# Minibinder variants against a cytoplasmic protein from Bacillales

Target, a cytoplasmic protein from Bacillales: MGKYIALIRGINVGGNKIVKMQDLKTMLQSLGFQNVKTYIQSGNIVLDGGDADAEAIRGSIEKGISDTFGFDASVIIRTEEEVKSVIANNPFELTEPEEFKRLYVLFLAGELTEEALARLGPYEDGEDKLRVIGKEMYILYSTKVSDSPLFKVPLEKIMGVSATSRNWNTVSKLAVMAAEG

Starting minibinder: QDEYSIQEDIILDEAGQLEESLKKKGKKVIDMSLESFLKEFAKFTGLPLTEDVIEKMAVIYIKLRKIEMQ

This is the structural model for those sequences.
Amino acid sequence: MGKYIALIRGINVGGNKIVKMQDLKTMLQSLGFQNVKTYIQSGNIVLDGGDADAEAIRGSIEKGISDTFGFDASVIIRTEEEVKSVIANNPFELTEPEEFKRLYVLFLAGELTEEALARLGPYEDGEDKLRVIGKEMYILYSTKVSDSPLFKVPLEKIMGVSATSRNWNTVSKLAVMAAEG
Amino acid sequence: QDEYSIQEDIILDEAGQLEESLKKKGKKVIDMSLESFLKEFAKFTGLPLTEDVIEKMAVIYIKLRKIEMQ
Repeated sequence: MGKYIALIRGINVGGNKIVKMQDLKTMLQSLGFQNVKTYIQSGNIVLDGGDADAEAIRGSIEKGISDTFGFDASVIIRTEEEVKSVIANNPFELTEPEEFKRLYVLFLAGELTEEALARLGPYEDGEDKLRVIGKEMYILYSTKVSDSPLFKVPLEKIMGVSATSRNWNTVSKLAVMAAEG
Repeated sequence: QDEYSIQEDIILDEAGQLEESLKKKGKKVIDMSLESFLKEFAKFTGLPLTEDVIEKMAVIYIKLRKIEMQ
């Protein structure tokens, strides 16, 4: 019986795709998922997946959102162990709490092609830093995230895959929540 | 049609973190004006209060107040 983290892409921003976290939790419970937890308004879910595989869980959640809330939103799914690996694989040697405020993880919907990786090369070591490890991209923004060069780059178009971003504190919290059972 | 962007994830994630931080200090969003909330957001994140950021944060502010009123 495995724990999963599901990240819903693009809800609760602007006037569209508004979902109350309680309603999201209720919908997931009606699908039969156990031990459902949500964290903050950005669409972070921790749940027990039972015997289902990750793709079946992702598909069920996406269908449940469409059926219940009337709009489409893609979901990126990870196991508890994958999120632990995201934390362990942090390529940046940071020591100060303020530095971690500028560290973000983009969870990718799939692995990048070699061509996509090549297109990212020019962005790896500017004022903002980025590194791709597996299905995650780590971004260390310069001191002003909204003014940083990478903040404005259309990364999904460059990569050719969908992604969703969370700051390091959110990633860390989700790992803890998944471990707490 | 609204297009999703990674920047919107950043804003929403940071707003959630700010709310949690305010609660730890005994502050409730329902007791704050939008202007005070936006100032706290800018201080917390280092993000400039562009019109786009203000618009998105205003929606989030309204939602957070509704939750607290329940």

All structures and binding effects here were computed rather than measured, and may be mistaken.

## Round 1: E14M and L47H

In the binder, Glu14 of helix 1 hydrogen-bonded to target Tyr104 and Asn167, while loop residue Leu47 lay against target Val145 and Ser146. Together, E14M and L47H were predicted to leave binding about the same, and the parent was kept.

Met14 traded the hydrogen bonds for contact with target Val145. His47 touched target Lys144 and Val145, bonding to the latter's backbone. Gains and losses may have cancelled.

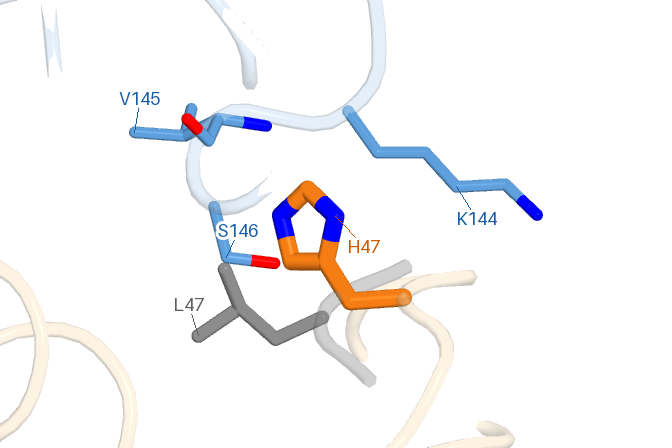
L47H beside target Lys144, Val145 and Ser146, with the old side chain gray, the new one orange and target residues blue. Dashes in these pictures mark polar contacts in a single prediction; a bond that most other predictions lack is treated as absent in the text.

## Round 2: Q17I

Gln17, on binder helix 1, hydrogen-bonded to target Tyr39, Asn169 and Thr170. Q17I made little difference to predicted binding and was set aside. Isoleucine gave up those bonds and rested against target Asn167, suggesting that they added little or that nonpolar contact compensated.

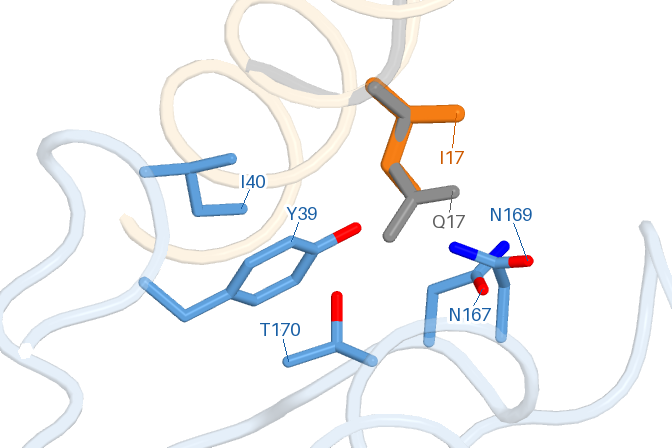
Q17I with target Tyr39, Asn167, Asn169 and Thr170.

## Round 3: D2H and Q17W

Q17W replaced the same hydrogen-bonding glutamine, while D2H changed a binder loop residue with no persistent target contact. The pair was predicted to weaken binding and was dropped.

His2 likewise found no lasting partner, and Trp17 hydrogen-bonded to target Asn167 and Thr170. These contacts did not explain the decline, and neither mutation was tested alone.

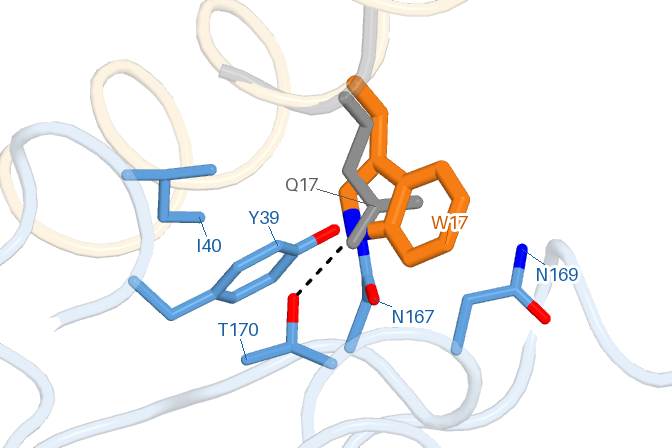
Q17W among target Tyr39, Asn167, Asn169 and Thr170.

## Round 4: K63N

On binder helix 3, Lys63 hydrogen-bonded to target Asn12 and leaned on Ile18. K63N was predicted to strengthen binding greatly, and this variant became the parent.

Asn63 still touched target Ile18 and now bonded to the backbone of Asn12 and Gly14. Binder Ile60 and Ile67 gained contact with target Val13 and Gln41, respectively. The short amide probably let the helix settle against the target loop, outweighing a lost salt bridge between binder Asp9 and target Arg166.

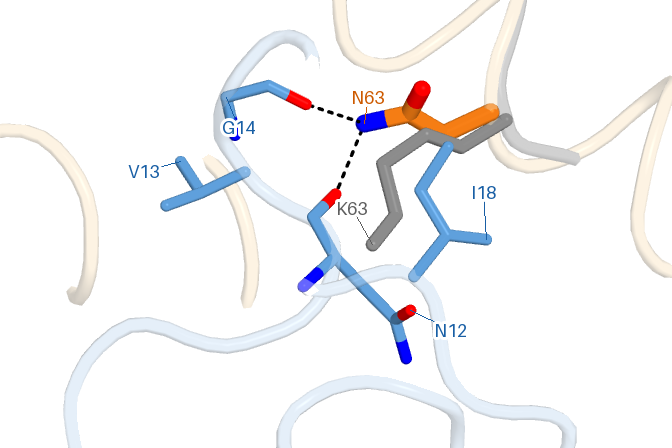
K63N near target Asn12, Val13, Gly14 and Ile18, with the old binder superimposed on the new pose.

## Round 5: E19V

Glu19 of binder helix 1 only grazed target Gln41. Predicted binding held steady with E19V, and the parent stayed. Val19 was just as peripheral, which may explain the tolerance, although binder Glu20 lost its hold on target Tyr39.

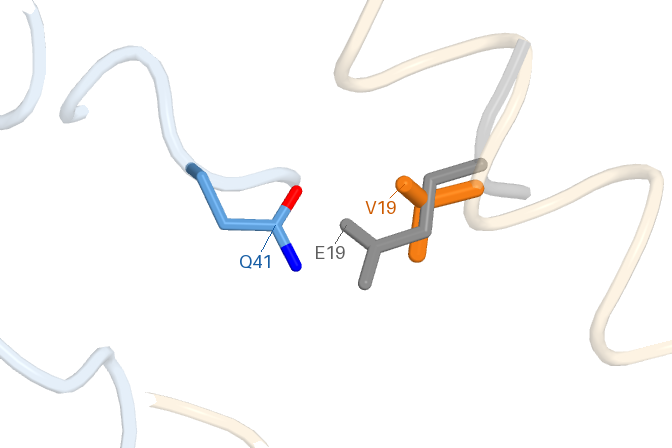
E19V next to target Gln41.

## Round 6: L47F

In this parent, binder loop residue Leu47 no longer touched the target consistently. L47F was predicted to strengthen binding and was carried forward.

Phe47 lay against target Val145 and Ser146, and the backbone of binder Pro48 gained a hydrogen bond to that serine. The larger nonpolar ring seemingly reached a surface that leucine met unreliably.

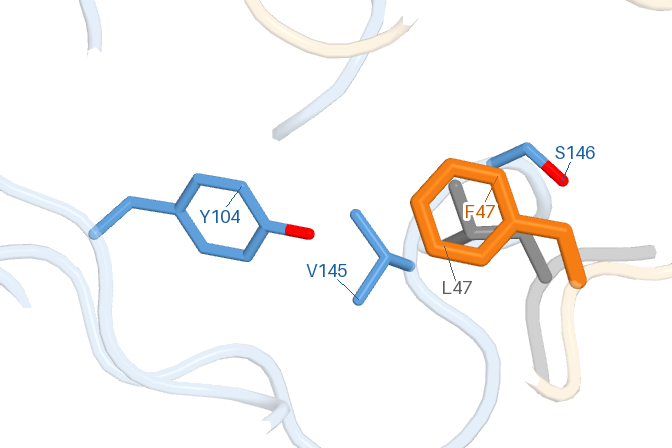
L47F with target Tyr104, Val145 and Ser146.

## Round 7: L12T

Leu12, in binder helix 1, nestled against target Asn12, Val13 and Ser42. The mutation L12T was predicted to weaken binding, so leucine remained.

Thr12 touched target Val13, Gln41 and Ser42 but not Asn12, and binder Pro48 lost its backbone hydrogen bond. A smaller, more polar side chain probably filled the site less well, and threonine also suits helices poorly.

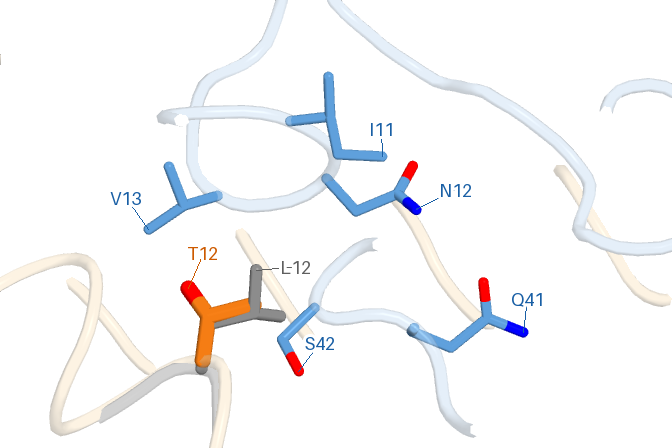
L12T amid target Asn12, Val13, Gln41 and Ser42.

## Round 8: D13P

From binder helix 1, Asp13 hydrogen-bonded to target Ser42, Thr170 and the Asn167 backbone, and lay against Arg166. D13P was predicted to weaken binding sharply and was discarded.

Pro13 merely touched target Ser42. Losing the carboxylate's polar network was the likely cause, perhaps compounded by proline's tendency to distort helices.

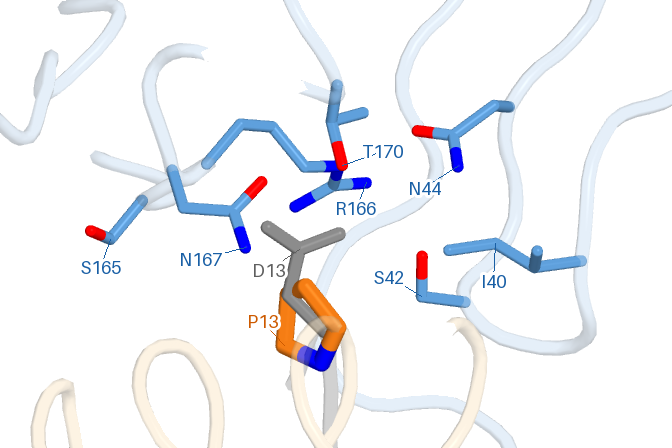
D13P with target Ser42, Arg166, Asn167 and Thr170.

## Round 9: E8T and P48S

Binder Glu8, in helix 1, contacted target Val13. Binder Pro48, in a loop, touched target Lys144 and Asp147 and bonded through its backbone to Ser146. Combined, E8T and P48S were predicted to strengthen binding, giving a new parent.

Thr8 still met target Val13, while Ser48 kept the backbone bond and added a hydrogen bond to target Asp147. That bond may have helped, as may removing a charge beside valine, but the effects were not separated.

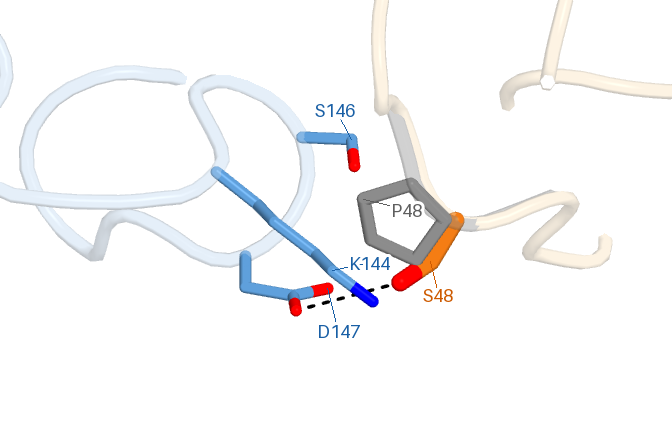
P48S alongside target Lys144, Ser146 and Asp147.

## Round 10: G16Q and Q70M

Gly16 of binder helix 1 brushed target Ile40, and the binder's terminal Gln70 bonded through its backbone to target Lys20. G16Q with Q70M was predicted to weaken binding, and neither was retained.

Gln16 pressed against target Ile40 and Gln41, bonding to the latter's backbone, while Met70 kept its predecessor's bond. However, binder Asp13 lost its bond to target Ser42 and its packing against Thr170. Crowding at position 16 was plausible, though Q70M could have contributed.

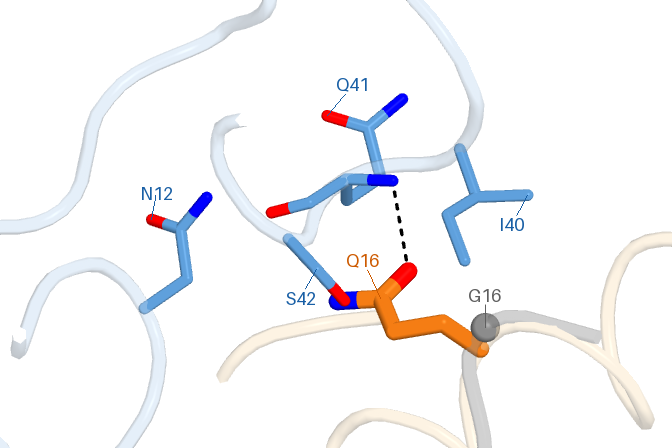
G16Q near target Asn12, Ile40, Gln41 and Ser42.

## Round 11: G16E

Binder Gly16, lightly touching target Ile40, was next mutated alone. G16E was predicted to weaken binding severely, and glycine stayed.

Glu16 met target Ile40 and Gln41, and binder Asp13 lost the same contacts as in round 10. This suggested too little room for a long side chain, with partial burial of a charge a possible further cost.

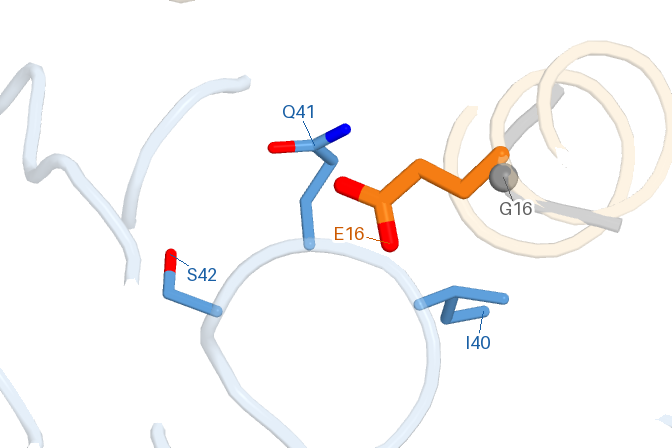
G16E beside target Ile40, Gln41 and Ser42.

## Round 12: I11L

Ile11 of binder helix 1 rested on target Phe151. I11L left predicted binding essentially unchanged and was not adopted. Leucine met the same ring, which apparently accepted either nonpolar shape.

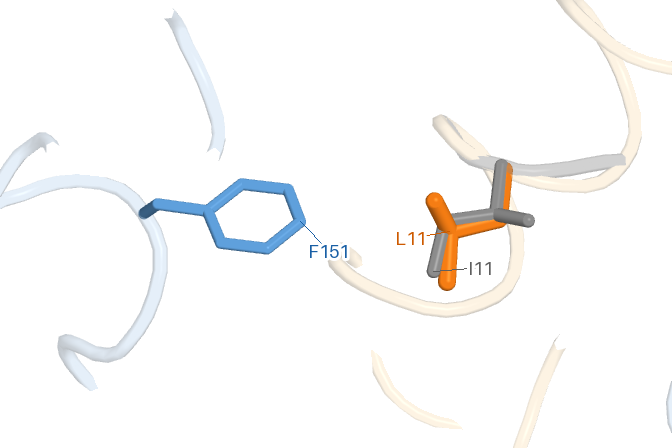
I11L with target Phe151.

## Round 13: E20M and I60W

Glu20, on binder helix 1, hydrogen-bonded to target Tyr39 and touched Ile40. Ile60, on binder helix 3, skimmed target Asn12 and Val13. Jointly, E20M and I60W were predicted to weaken binding greatly, and the parent was kept.

The variant could not be placed reliably on the target, so its contacts offered no explanation. A lost hydrogen bond and an oversized tryptophan both remained possibilities.

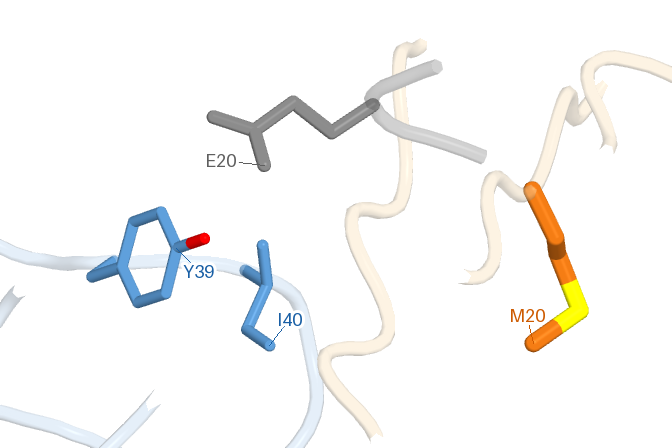
E20M near target Tyr39 and Ile40, with the variant superimposed on the parent's pose.

## Round 14: I67F

On binder helix 3, Ile67 contacted target Ile18, Val19, Lys20 and Gln41. No clear change in binding was predicted for I67F, so isoleucine remained. Phe67 kept those partners and also reached target Asn12, suggesting room for a ring but little reward.

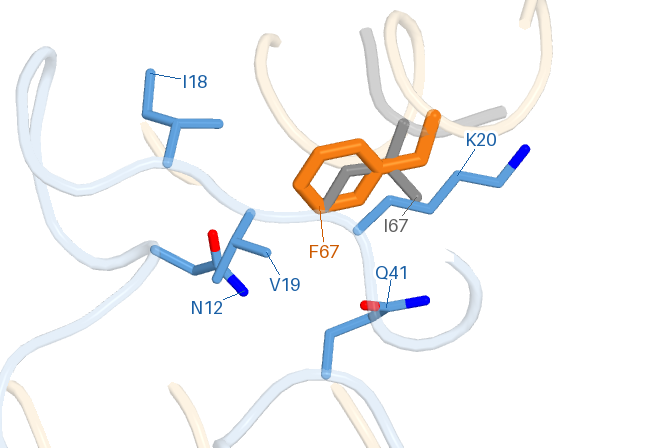
I67F among target Asn12, Ile18, Val19, Lys20 and Gln41.

## Round 15: E14R

Binder Glu14 still hydrogen-bonded to target Tyr104 and Asn167. E14R was predicted to have little effect on binding and was left out. Arg14 touched both residues and bonded to the tyrosine, so the sign of the charge appeared unimportant here.

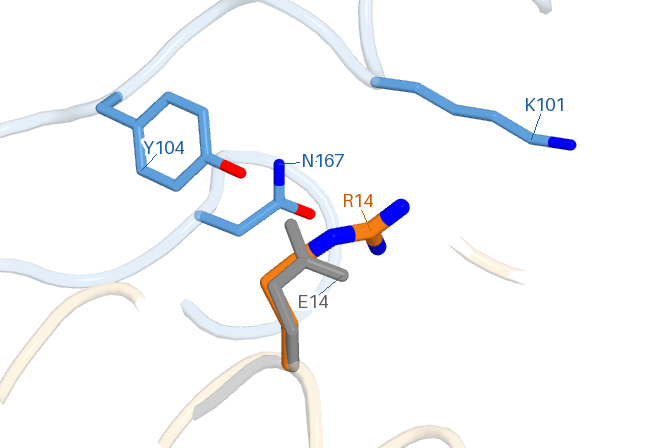
E14R with target Lys101, Tyr104 and Asn167.

## What the predictions favored

The best design was the round 9 variant, carrying E8T, L47F, P48S and K63N. It was predicted to bind far more strongly than the starting minibinder.

Final sequence: QDEYSIQTDIILDEAGQLEESLKKKGKKVIDMSLESFLKEFAKFTGFSLTEDVIEKMAVIYINLRKIEMQ

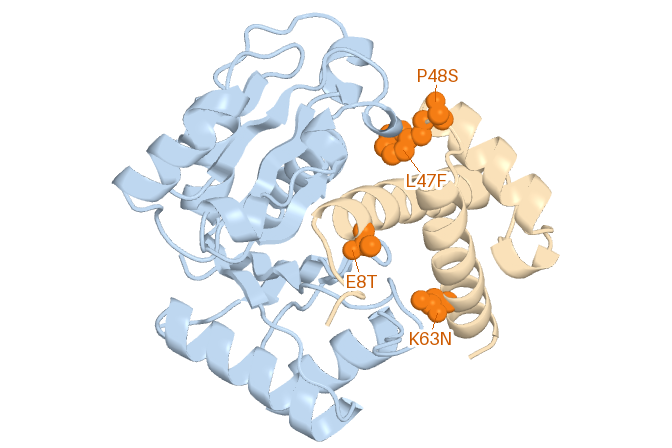
The final complex, with the target pale blue, the binder pale orange and side chains that differ from the start as orange spheres.

Along binder helix 1, the predictions favored nonpolar Leu12 against target Asn12, Val13 and Ser42, a hydrogen-bonding Asp13 near target Asn167 and Thr170, and tiny Gly16 facing target Ile40. On helix 3, they preferred a short amide at 63 to engage the target's loop backbone. They also favored phenylalanine at binder position 47 against target Val145 and Ser146 and, as a pair, small hydroxyl side chains at binder positions 8 and 48.

Binder positions 11, 14, 19 and 67 tolerated the replacements tried, and 17 accepted isoleucine. The predictions argued against threonine at 12, proline at 13 and long side chains at 16, especially glutamate, as well as the combinations D2H with Q17W and E20M with I60W.